# Editing a nanobody against tubulin-specific chaperone A

The surface covered by this nanobody was a patch of neighbouring helices and the short C-terminal tail of Caenorhabditis tubulin-specific chaperone A. All structures and binding effects were computed with a model, not measured.

Target sequence: MSTQADQLKALRIKTGTVQRLVKEVAYYEKQVVKEEQKAAQLAADATNEDEEYVAKKSKDIVKETANMVRDSQSRLQKAVADLRESIASGNYPEEAAEFVNAKTLVDSISA

Starting nanobody: QVQLVESGGGLVQPGGSLRLSCAASGFTISDNAMTWVRQAPGKGPEWIAVIHGDFTFNRTDSTKGRFTISRDNAKNTLYLQMTSLKPEDTALYYCAKVQPLGKLIFIDYRGPGTQVTVSS

Predicted structure:
Amino acid sequence: MSTQADQLKALRIKTGTVQRLVKEVAYYEKQVVKEEQKAAQLAADATNEDEEYVAKKSKDIVKETANMVRDSQSRLQKAVADLRESIASGNYPEEAAEFVNAKTLVDSISA
Amino acid sequence: QVQLVESGGGLVQPGGSLRLSCAASGFTISDNAMTWVRQAPGKGPEWIAVIHGDFTFNRTDSTKGRFTISRDNAKNTLYLQMTSLKPEDTALYYCAKVQPLGKLIFIDYRGPGTQVTVSS
């Protein structure tokens, strides 16, 4: 049977997971924009076969990063849903730091 | 330093109207997604509407058609025009600067809010 300390620790871990995924999604979204700009510039500047090859490779990088955006967004949605369920189904001390932090985070994210 | 300060709340009779203001400093509201959120005691937050660029998105069916989000870029101020107010609209209303992350919208910074009370 889990102790209250174990349950609060699990809540803290889930909260941290959401926080890390928010940063990860934001990171990849910024990377996609930078890589799209670079790919567009390389394509516009290409004057020979070697430069055309580099431009084509830069587009593959954009596609790979776009996949990471979608993957991280999916993981974020699942992590938020999991955290919301734990808050709804658990019994936590109202003033416990882990509960207050989790509730504050969830309340800052739209449905 | 980012700051959001709401004003315009108060006591109003059912059927009345209010315009809430949210003065922003430390960033440009037209460059960001902005929202109004309300929270009544004992309830979770209810997202009313989001404005981003030239688009607005209503997020709450019960306020659709009665509440309109807008902004004045010259004053760097966000507005919520509320009409046909009902007792159920009683809540703390706050504005927020938000970041869309896929289908989710994350509050980056919020103001302290302004109280709206609809009562006879």
């Amino acid at each position: 049977m889990s102790t209250q300390a174990d349950q609060l620790k699990a809540l803290r871990i889930k909260t941290g997971t959401v926080q890390r995924l928010v940063k990860e999604v934001a990171y990849y979204e910024k990377q996609v924009v930078k890589e799209e700009q670079k790919a567009a510039q390389l394509a516009a500047d290409a004057t020979n076969e070697d430069e055309e090859y580099v431009a084509k490779k830069s587009k593959d990088i954009v596609k790979e990063t776009a996949n990471m955006v979608r993957d991280s967004q999916s993981r974020l949605q699942k992590a938020v849903a999991d955290l919301r369920e734990s808050i709804a189904s658990g019994n936590y001390p109202e003033e416990a730091a882990e509960f207050v932090n989790a509730k504050t985070l969830v309340d800052s994210i739209s449905a | 330093q980012v700051q959001l300060v709401e004003s315009g709340g108060g006591l109003v009779q059912p059927g009345g109207s209010l315009r809430l203001s949210c003065a922003a400093s430390g960033f440009t509201i037209s460059d960001n997604a902005m929202t109004w959120v309300r929270q009544a005691p004992g309830k979770g937050p209810e997202w009313i509407a989001v404005i981003h660029g030239d688009f607005t998105f209503n997020r709450t069916d019960s306020t659709k058609g009665r509440f309109t989000i807008s902004r004045d870029n010259a004053k760097n101020t966000l507005y919520l025009q509320m009409t046909s107010l009902k007792p159920e609209d009683t809540a703390l209303y706050y504005c927020a600067k938000v970041q869309p992350l896929g289908k989710l919208i994350f509050i980056d910074y919020r103001g302290p809010g302004t109280q709206v009370t609809v009562s006879s």

Numbering runs sequentially along each chain, without an antibody scheme.

In the starting design, the first lead, most contacts came from the binder's CDR3 loop. Its L101 lay against target V22, V25, A26 and L76, its L104 against target L76, V80 and I109, and its F106 against target V22 and I109. Binder I105 and I107 formed backbone hydrogen bonds with target S110 and S108, respectively. In the framework, P45 met target D107, and W47 met target I109 and S110.

## Variant 1: K to Q at position 103, L to G at 104, I to T at 105

This variant was predicted to bind more weakly than the start, and in a different pose. Glycine gave up the leucine's contacts with target L76, V80 and I109, while the backbone at binder position 105 bonded to target K57 instead of S110. Binder Q103 found no lasting partner. Losing a hydrophobic anchor may have let the binder shift.

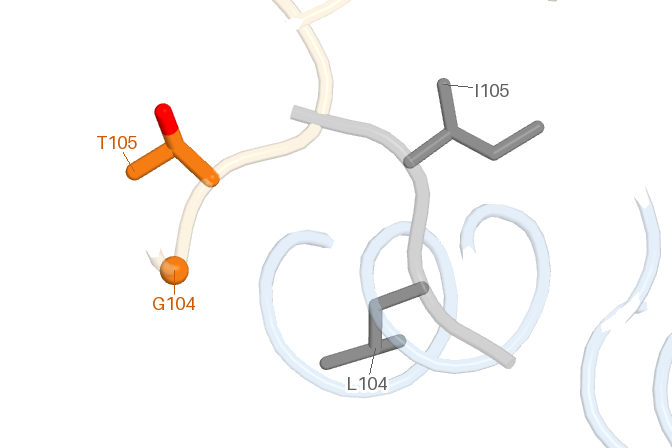
L to G at position 104 and I to T at 105, with the old binder laid onto the new pose, old side chains gray, new ones orange, and no target residue (otherwise blue) near enough to draw. Here and below, any dashes link polar atoms that lie close in one sampled model; the description keeps to bonds found in a majority of the models.

## Variant 2: L to T at position 101

With threonine, predicted binding was much weaker, and no reliable pose emerged. Leucine had spanned target V22, V25, A26 and L76, a patch that threonine was probably too short to cover.

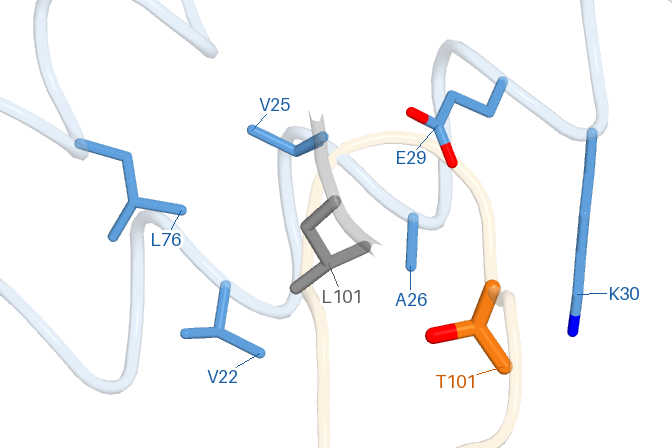
L to T at position 101, overlaid on the earlier pose, with target V22, V25, A26 and L76.

## Variant 3: I to L at position 107

The leucine variant was predicted to bind far more weakly. Isoleucine had rested on target S108 and paired with its backbone, whereas its isomer left the binder's placement uncertain. Side-chain shape may have mattered, but the contacts did not explain so large a loss.

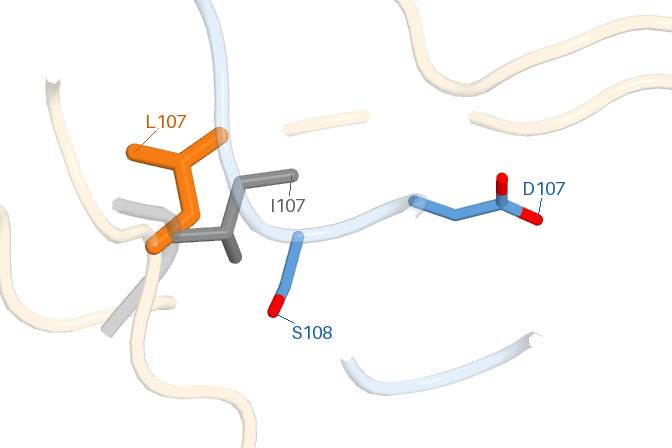
I to L at position 107, beside target D107 and S108.

## Variant 4: L to H at position 101, F to L at 106

Predicted binding was stronger, and this variant became the current lead. Binder H101 kept target V25 and A26, let go of V22 and L76, and gained packing and a hydrogen bond with E29. Histidine can offer a flat face to nonpolar neighbours while donating a hydrogen bond to a carboxylate. Binder L106 touched target V22 and I109, as phenylalanine had. This comparison alone could not separate the edits.

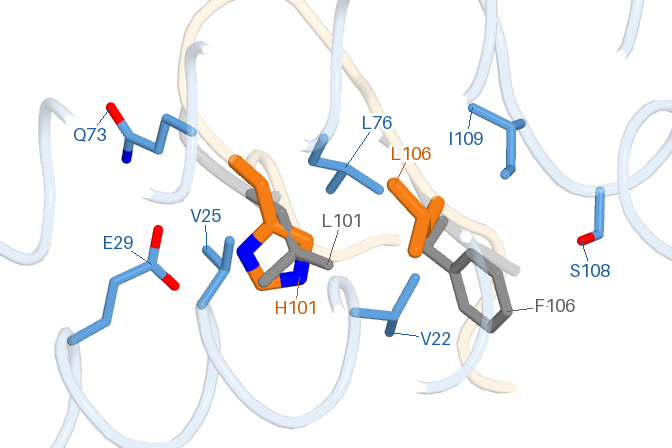
L to H at position 101 and F to L at 106, with target V22, V25, E29 and I109.

## Variant 5: H to N at position 101, I to W at 105

The pair made predicted binding much weaker than the current lead's, with no dependable pose. Asparagine may have been too short to replace histidine against target V25, A26 and E29, or tryptophan too bulky beside target S110.

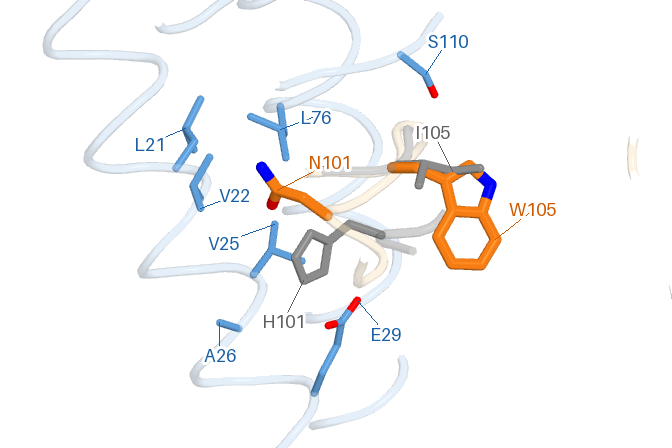
H to N at position 101 and I to W at 105, overlaid on the earlier pose, with target V25, E29 and S110.

## Variant 6: L to P at position 104, I to R at 105

This variant was predicted to bind far more weakly and could not be placed with confidence. Binder L104 had covered target L76, Q77, V80 and I109. Proline has less reach and constrains the backbone, so it may also have disturbed the adjacent pairing with target S110. Arginine's share was unclear.

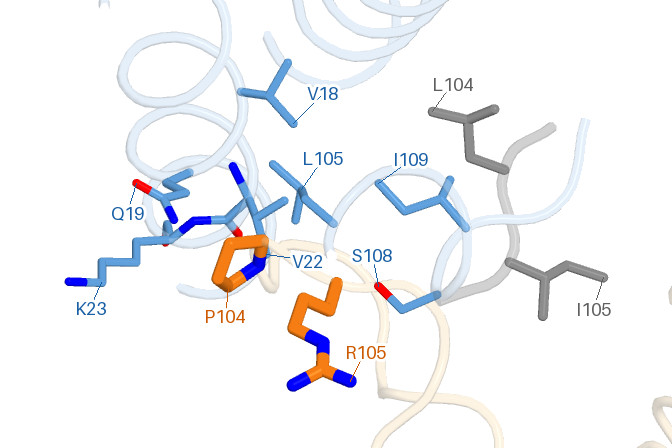
L to P at position 104 and I to R at 105, overlaid on the earlier pose, with target V22, S108 and I109.

## Variant 7: L to F at position 106

With phenylalanine restored, the nanobody was predicted to bind more tightly and became the current lead. The ring kept target V22 and I109 and also reached L76, suggesting that it filled this hydrophobic space better than leucine. Binder I105 lost a hydrogen bond to target S110, though their backbone pairing held. This lead differed from the start only by H101, so histidine was itself a predicted gain.

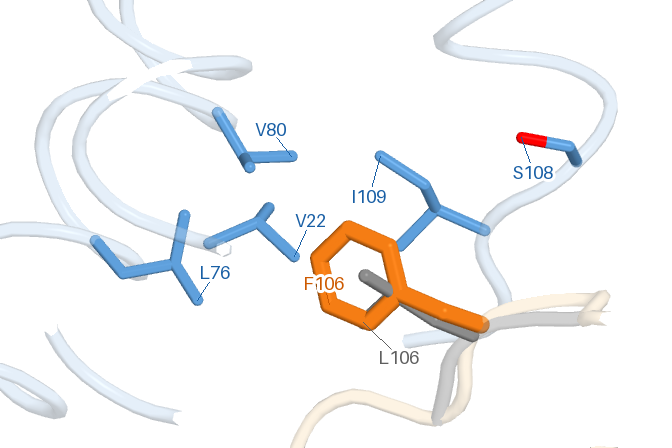
L to F at position 106, among target V22, L76 and I109.

## Variant 8: P to L at position 100, H to I at 101, F to Y at 106

Together these edits left predicted binding much weaker. Binder I101 retained only target V25 and could not hydrogen-bond to E29. Binder Y106 lost target L76, and binder L104 lost target V80, while position 100 still only grazed the target. Added contact between binder I105 and target S110 apparently did not compensate.

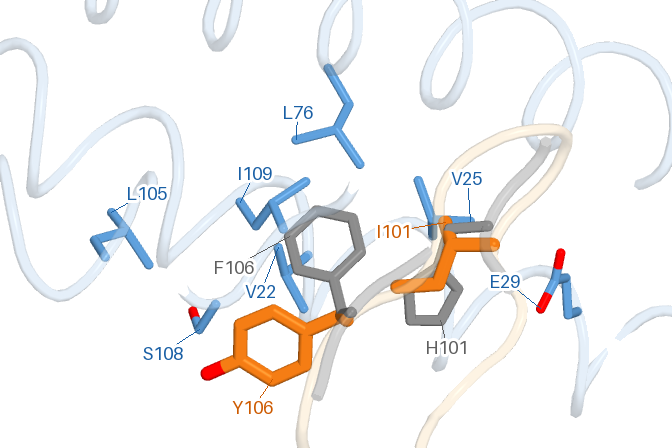
H to I at position 101 and F to Y at 106, with target V22, V25, E29 and L76.

## Variant 9: I to T at position 107

Predicted binding was far weaker with threonine, and the pose was unresolved. Threonine branches near the backbone as isoleucine does, but is smaller and polar, so branching alone seemed insufficient to hold the loop against target S108.

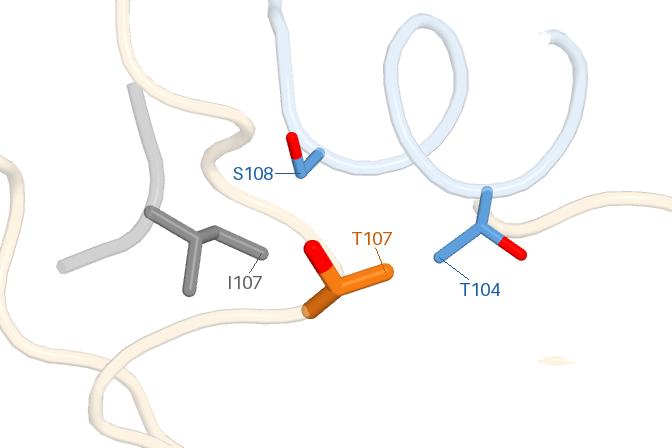
I to T at position 107, overlaid on the earlier pose, with target T104 and S108.

## Variant 10: R to H at position 59, K to F at 103, I to S at 105

The combination was predicted to bind much more weakly and gave no trustworthy pose. In the current lead, R59 in CDR2 and the I105 backbone both hydrogen-bonded to target S110, while K103 only brushed the target. The shorter histidine may have missed that bond, and serine may have loosened the loop, but neither was tested alone.

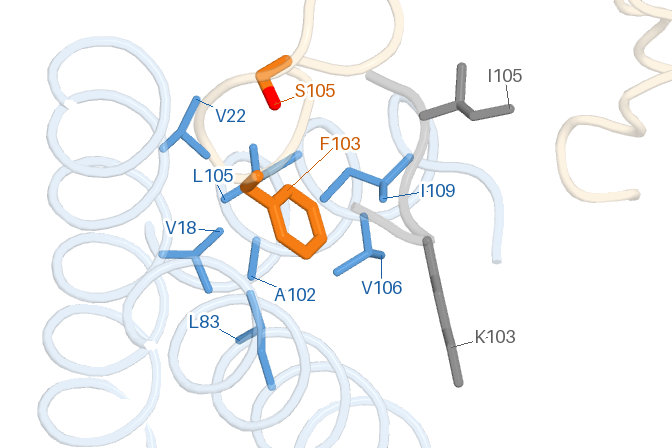
K to F at position 103 and I to S at 105, overlaid on the earlier pose, with target V22, V106 and I109.

## Variant 11: Q to L at position 99, H to I at 101, L to F at 104

Much weaker predicted binding followed. Binder I101 touched target V22 and V25 but lost the bond to E29, which the binder's G102 backbone picked up. Binder F104 kept the leucine's partners and added target Q77, yet binder F106 lost target L76, perhaps through crowding between the rings. Binder L99 made no persistent contact.

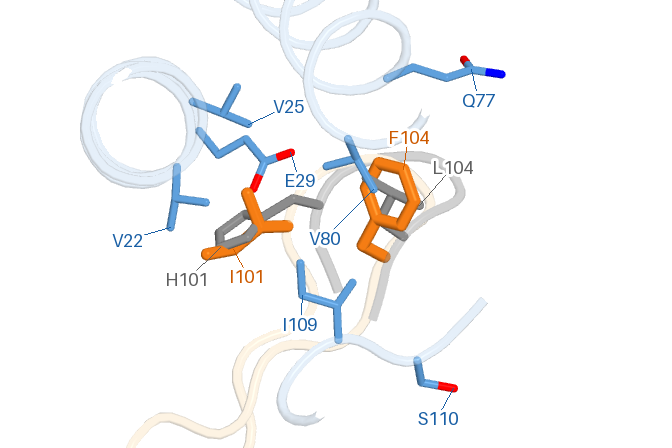
H to I at position 101 and L to F at 104, with target V25, E29, Q77 and V80.

## Variant 12: F to E at position 57, I to L at 105, D to Q at 108

This variant was predicted to bind more tightly, and all three edits were carried forward in the current lead. Binder L105 kept the backbone pairing with target S110 and added packing and further hydrogen bonding there, although binder L104 lost target L76. Binder positions 57 and 108 had no stable target contact before or after. A closer fit at S110 was a plausible cause, but indirect effects of the other edits remained possible.

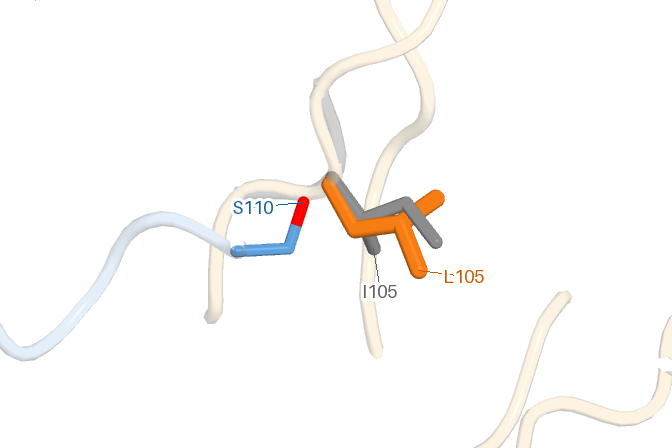
I to L at position 105, beside target S110.

## Variant 13: I to Y at position 107

Tyrosine made predicted binding far weaker, leaving no credible pose. Its large ring may not have fitted where isoleucine had lain against target S108, although size could not account for the earlier losses with leucine and threonine.

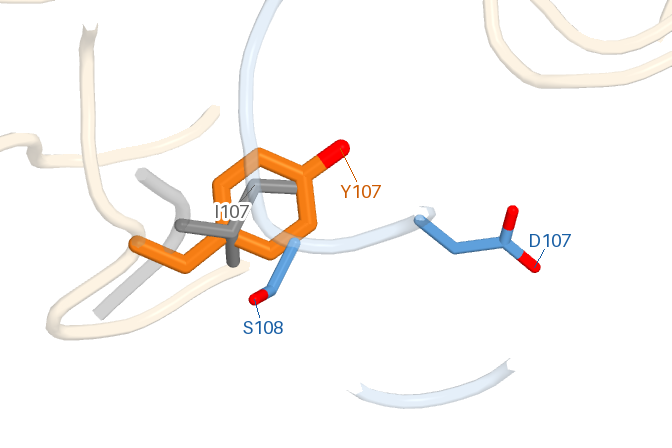
I to Y at position 107, beside target D107 and S108.

## Variant 14: G to K at position 102, F to L at 106, I to W at 107

The edited nanobody was predicted to bind much more weakly, and its placement was uncertain. It gave up both the ring that reached target L76 and the isoleucine against target S108, each already favored in single edits. The effect of replacing binder G102, which had skimmed target E29 and Q73, could not be separated.

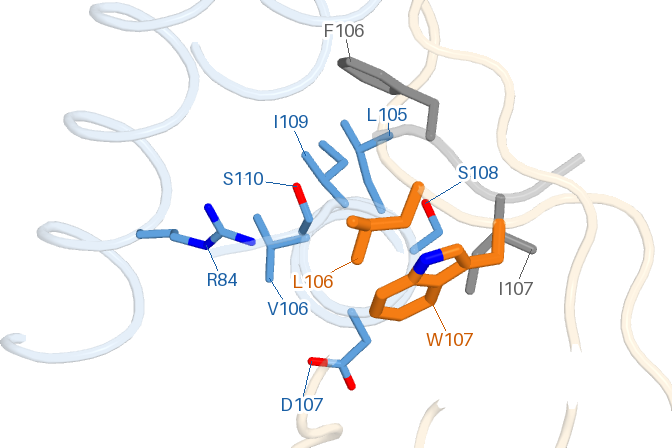
F to L at position 106 and I to W at 107, overlaid on the earlier pose, with target D107, S108 and I109.

## Variant 15: I to Q at position 107

Predicted binding was again far weaker, without a reliable pose. Glutamine has the same backbone groups for pairing with target S108, so the loss suggested that this pairing needed support from isoleucine's compact, nonpolar shape.

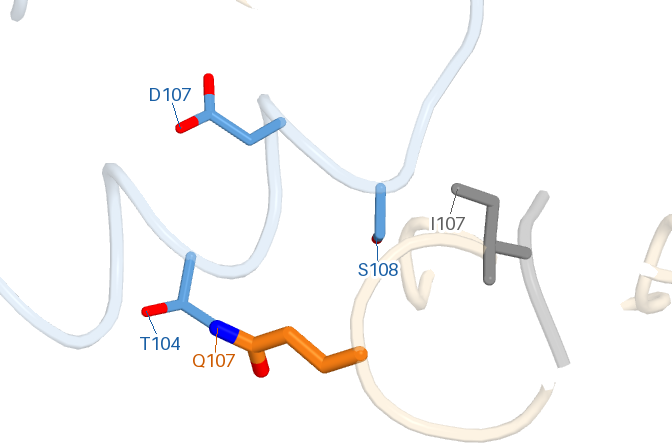
I to Q at position 107, overlaid on the earlier pose, with target T104, D107 and S108.

## Variant 16: H to Y at position 101, F to M at 106

This pair was predicted to bind more weakly than the current lead. Binder Y101 lay on target V22, V25 and L76 without bonding to E29. Binder M106 kept target V22 and I109 but missed L76, which binder L104 regained. The rearranged nonpolar packing seemed not to replace what histidine and phenylalanine had supplied.

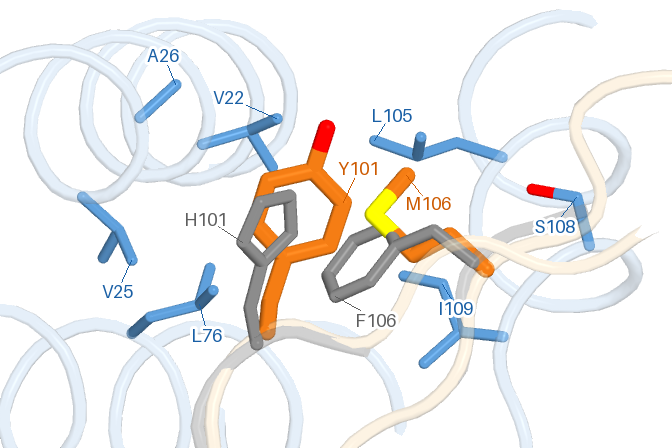
H to Y at position 101 and F to M at 106, with target V22, V25, L76 and I109.

## Variant 17: H to I at position 101, L to I at 105, F to W at 106

With these edits, predicted binding was much weaker. Binder I101 touched target V25 and L76 but lost A26 and E29. Binder W106, despite its size, no longer contacted target L76. Contacts at binder position 105 were unchanged, making the other two edits the likelier causes.

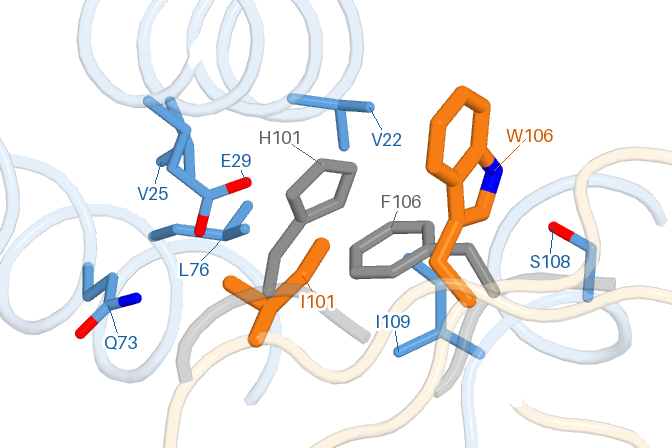
H to I at position 101 and F to W at 106, with target V22, V25, E29 and L76.

## Variant 18: K to E at position 103, L to I at 104

This variant was predicted to bind far more weakly. Binder I104 kept target Q77 but traded V80 and I109 for L76 and A111, suggesting that its different branching seated it less well. Binder position 103 stayed at the margin of the interface, though its charge reversal could have contributed.

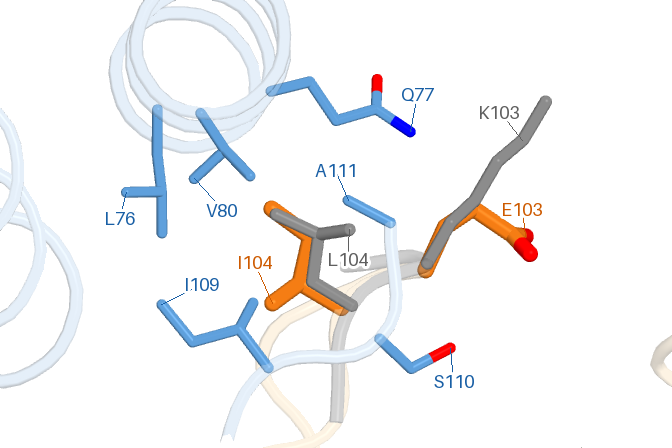
K to E at position 103 and L to I at 104, with target Q77, V80, I109 and A111.

## Variant 19: L to V at position 104

Shortening leucine to valine left predicted binding much weaker. Valine touched target L76 and Q77 but lost V80 and I109, as isoleucine had. Coming from a single edit, this supported the inference that leucine's reach to that hydrophobic pair mattered.

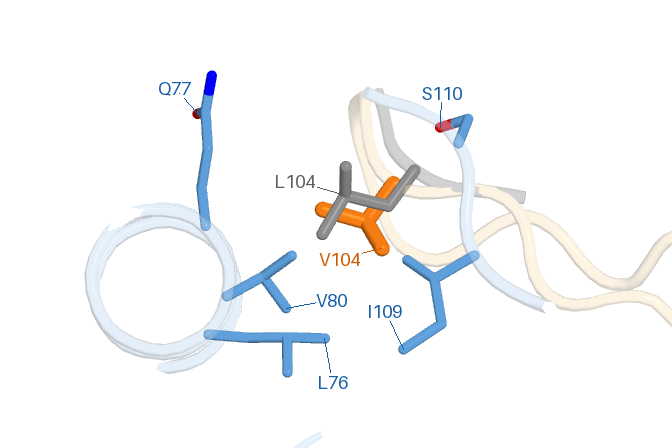
L to V at position 104, with target L76, Q77, V80 and I109.

## The resulting design

Variant 12 was the best overall and was predicted to bind far more tightly than the start. It carried F to E at position 57, L to H at position 101, I to L at position 105 and D to Q at position 108.

Final sequence: QVQLVESGGGLVQPGGSLRLSCAASGFTISDNAMTWVRQAPGKGPEWIAVIHGDFTENRTDSTKGRFTISRDNAKNTLYLQMTSLKPEDTALYYCAKVQPHGKLLFIQYRGPGTQVTVSS

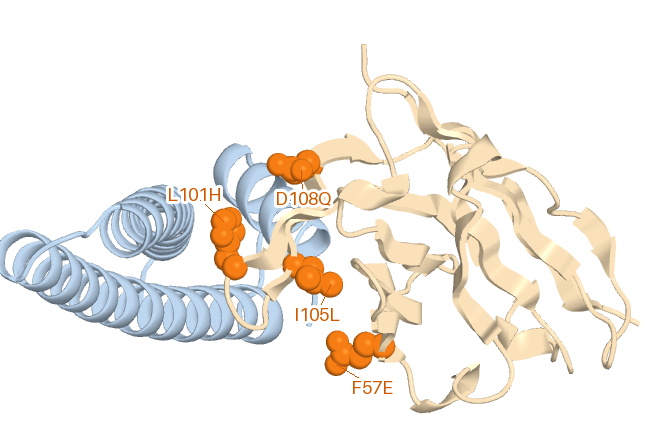
The whole final complex, with the target pale blue, the binder pale orange and side chains that differ from the start as orange spheres.

## What this target wants from a binder

The predictions favored an interface carried by CDR3 positions 101 and 104 to 107, backed by framework P45 and W47. At 101 they favored histidine, which combined packing on target V25 and A26 with a hydrogen bond to E29. They preferred leucine at 104, reaching target V80 and I109, and phenylalanine at 106, bridging target V22, L76 and I109. Along the target's C-terminal end, they favored backbone pairing with S108 and S110, made by isoleucine at binder position 107 and leucine or isoleucine at 105. Leucine's advantage there was never isolated.

The clearest edits to avoid were threonine at 101, valine at 104, leucine at 106 and every replacement tried at 107. Other replacements of H101, L104 or F106 also came with weaker predicted binding, though only in combinations. Matching hydrophobicity was not enough on this surface, where even conservative changes in length or branching brought large predicted losses.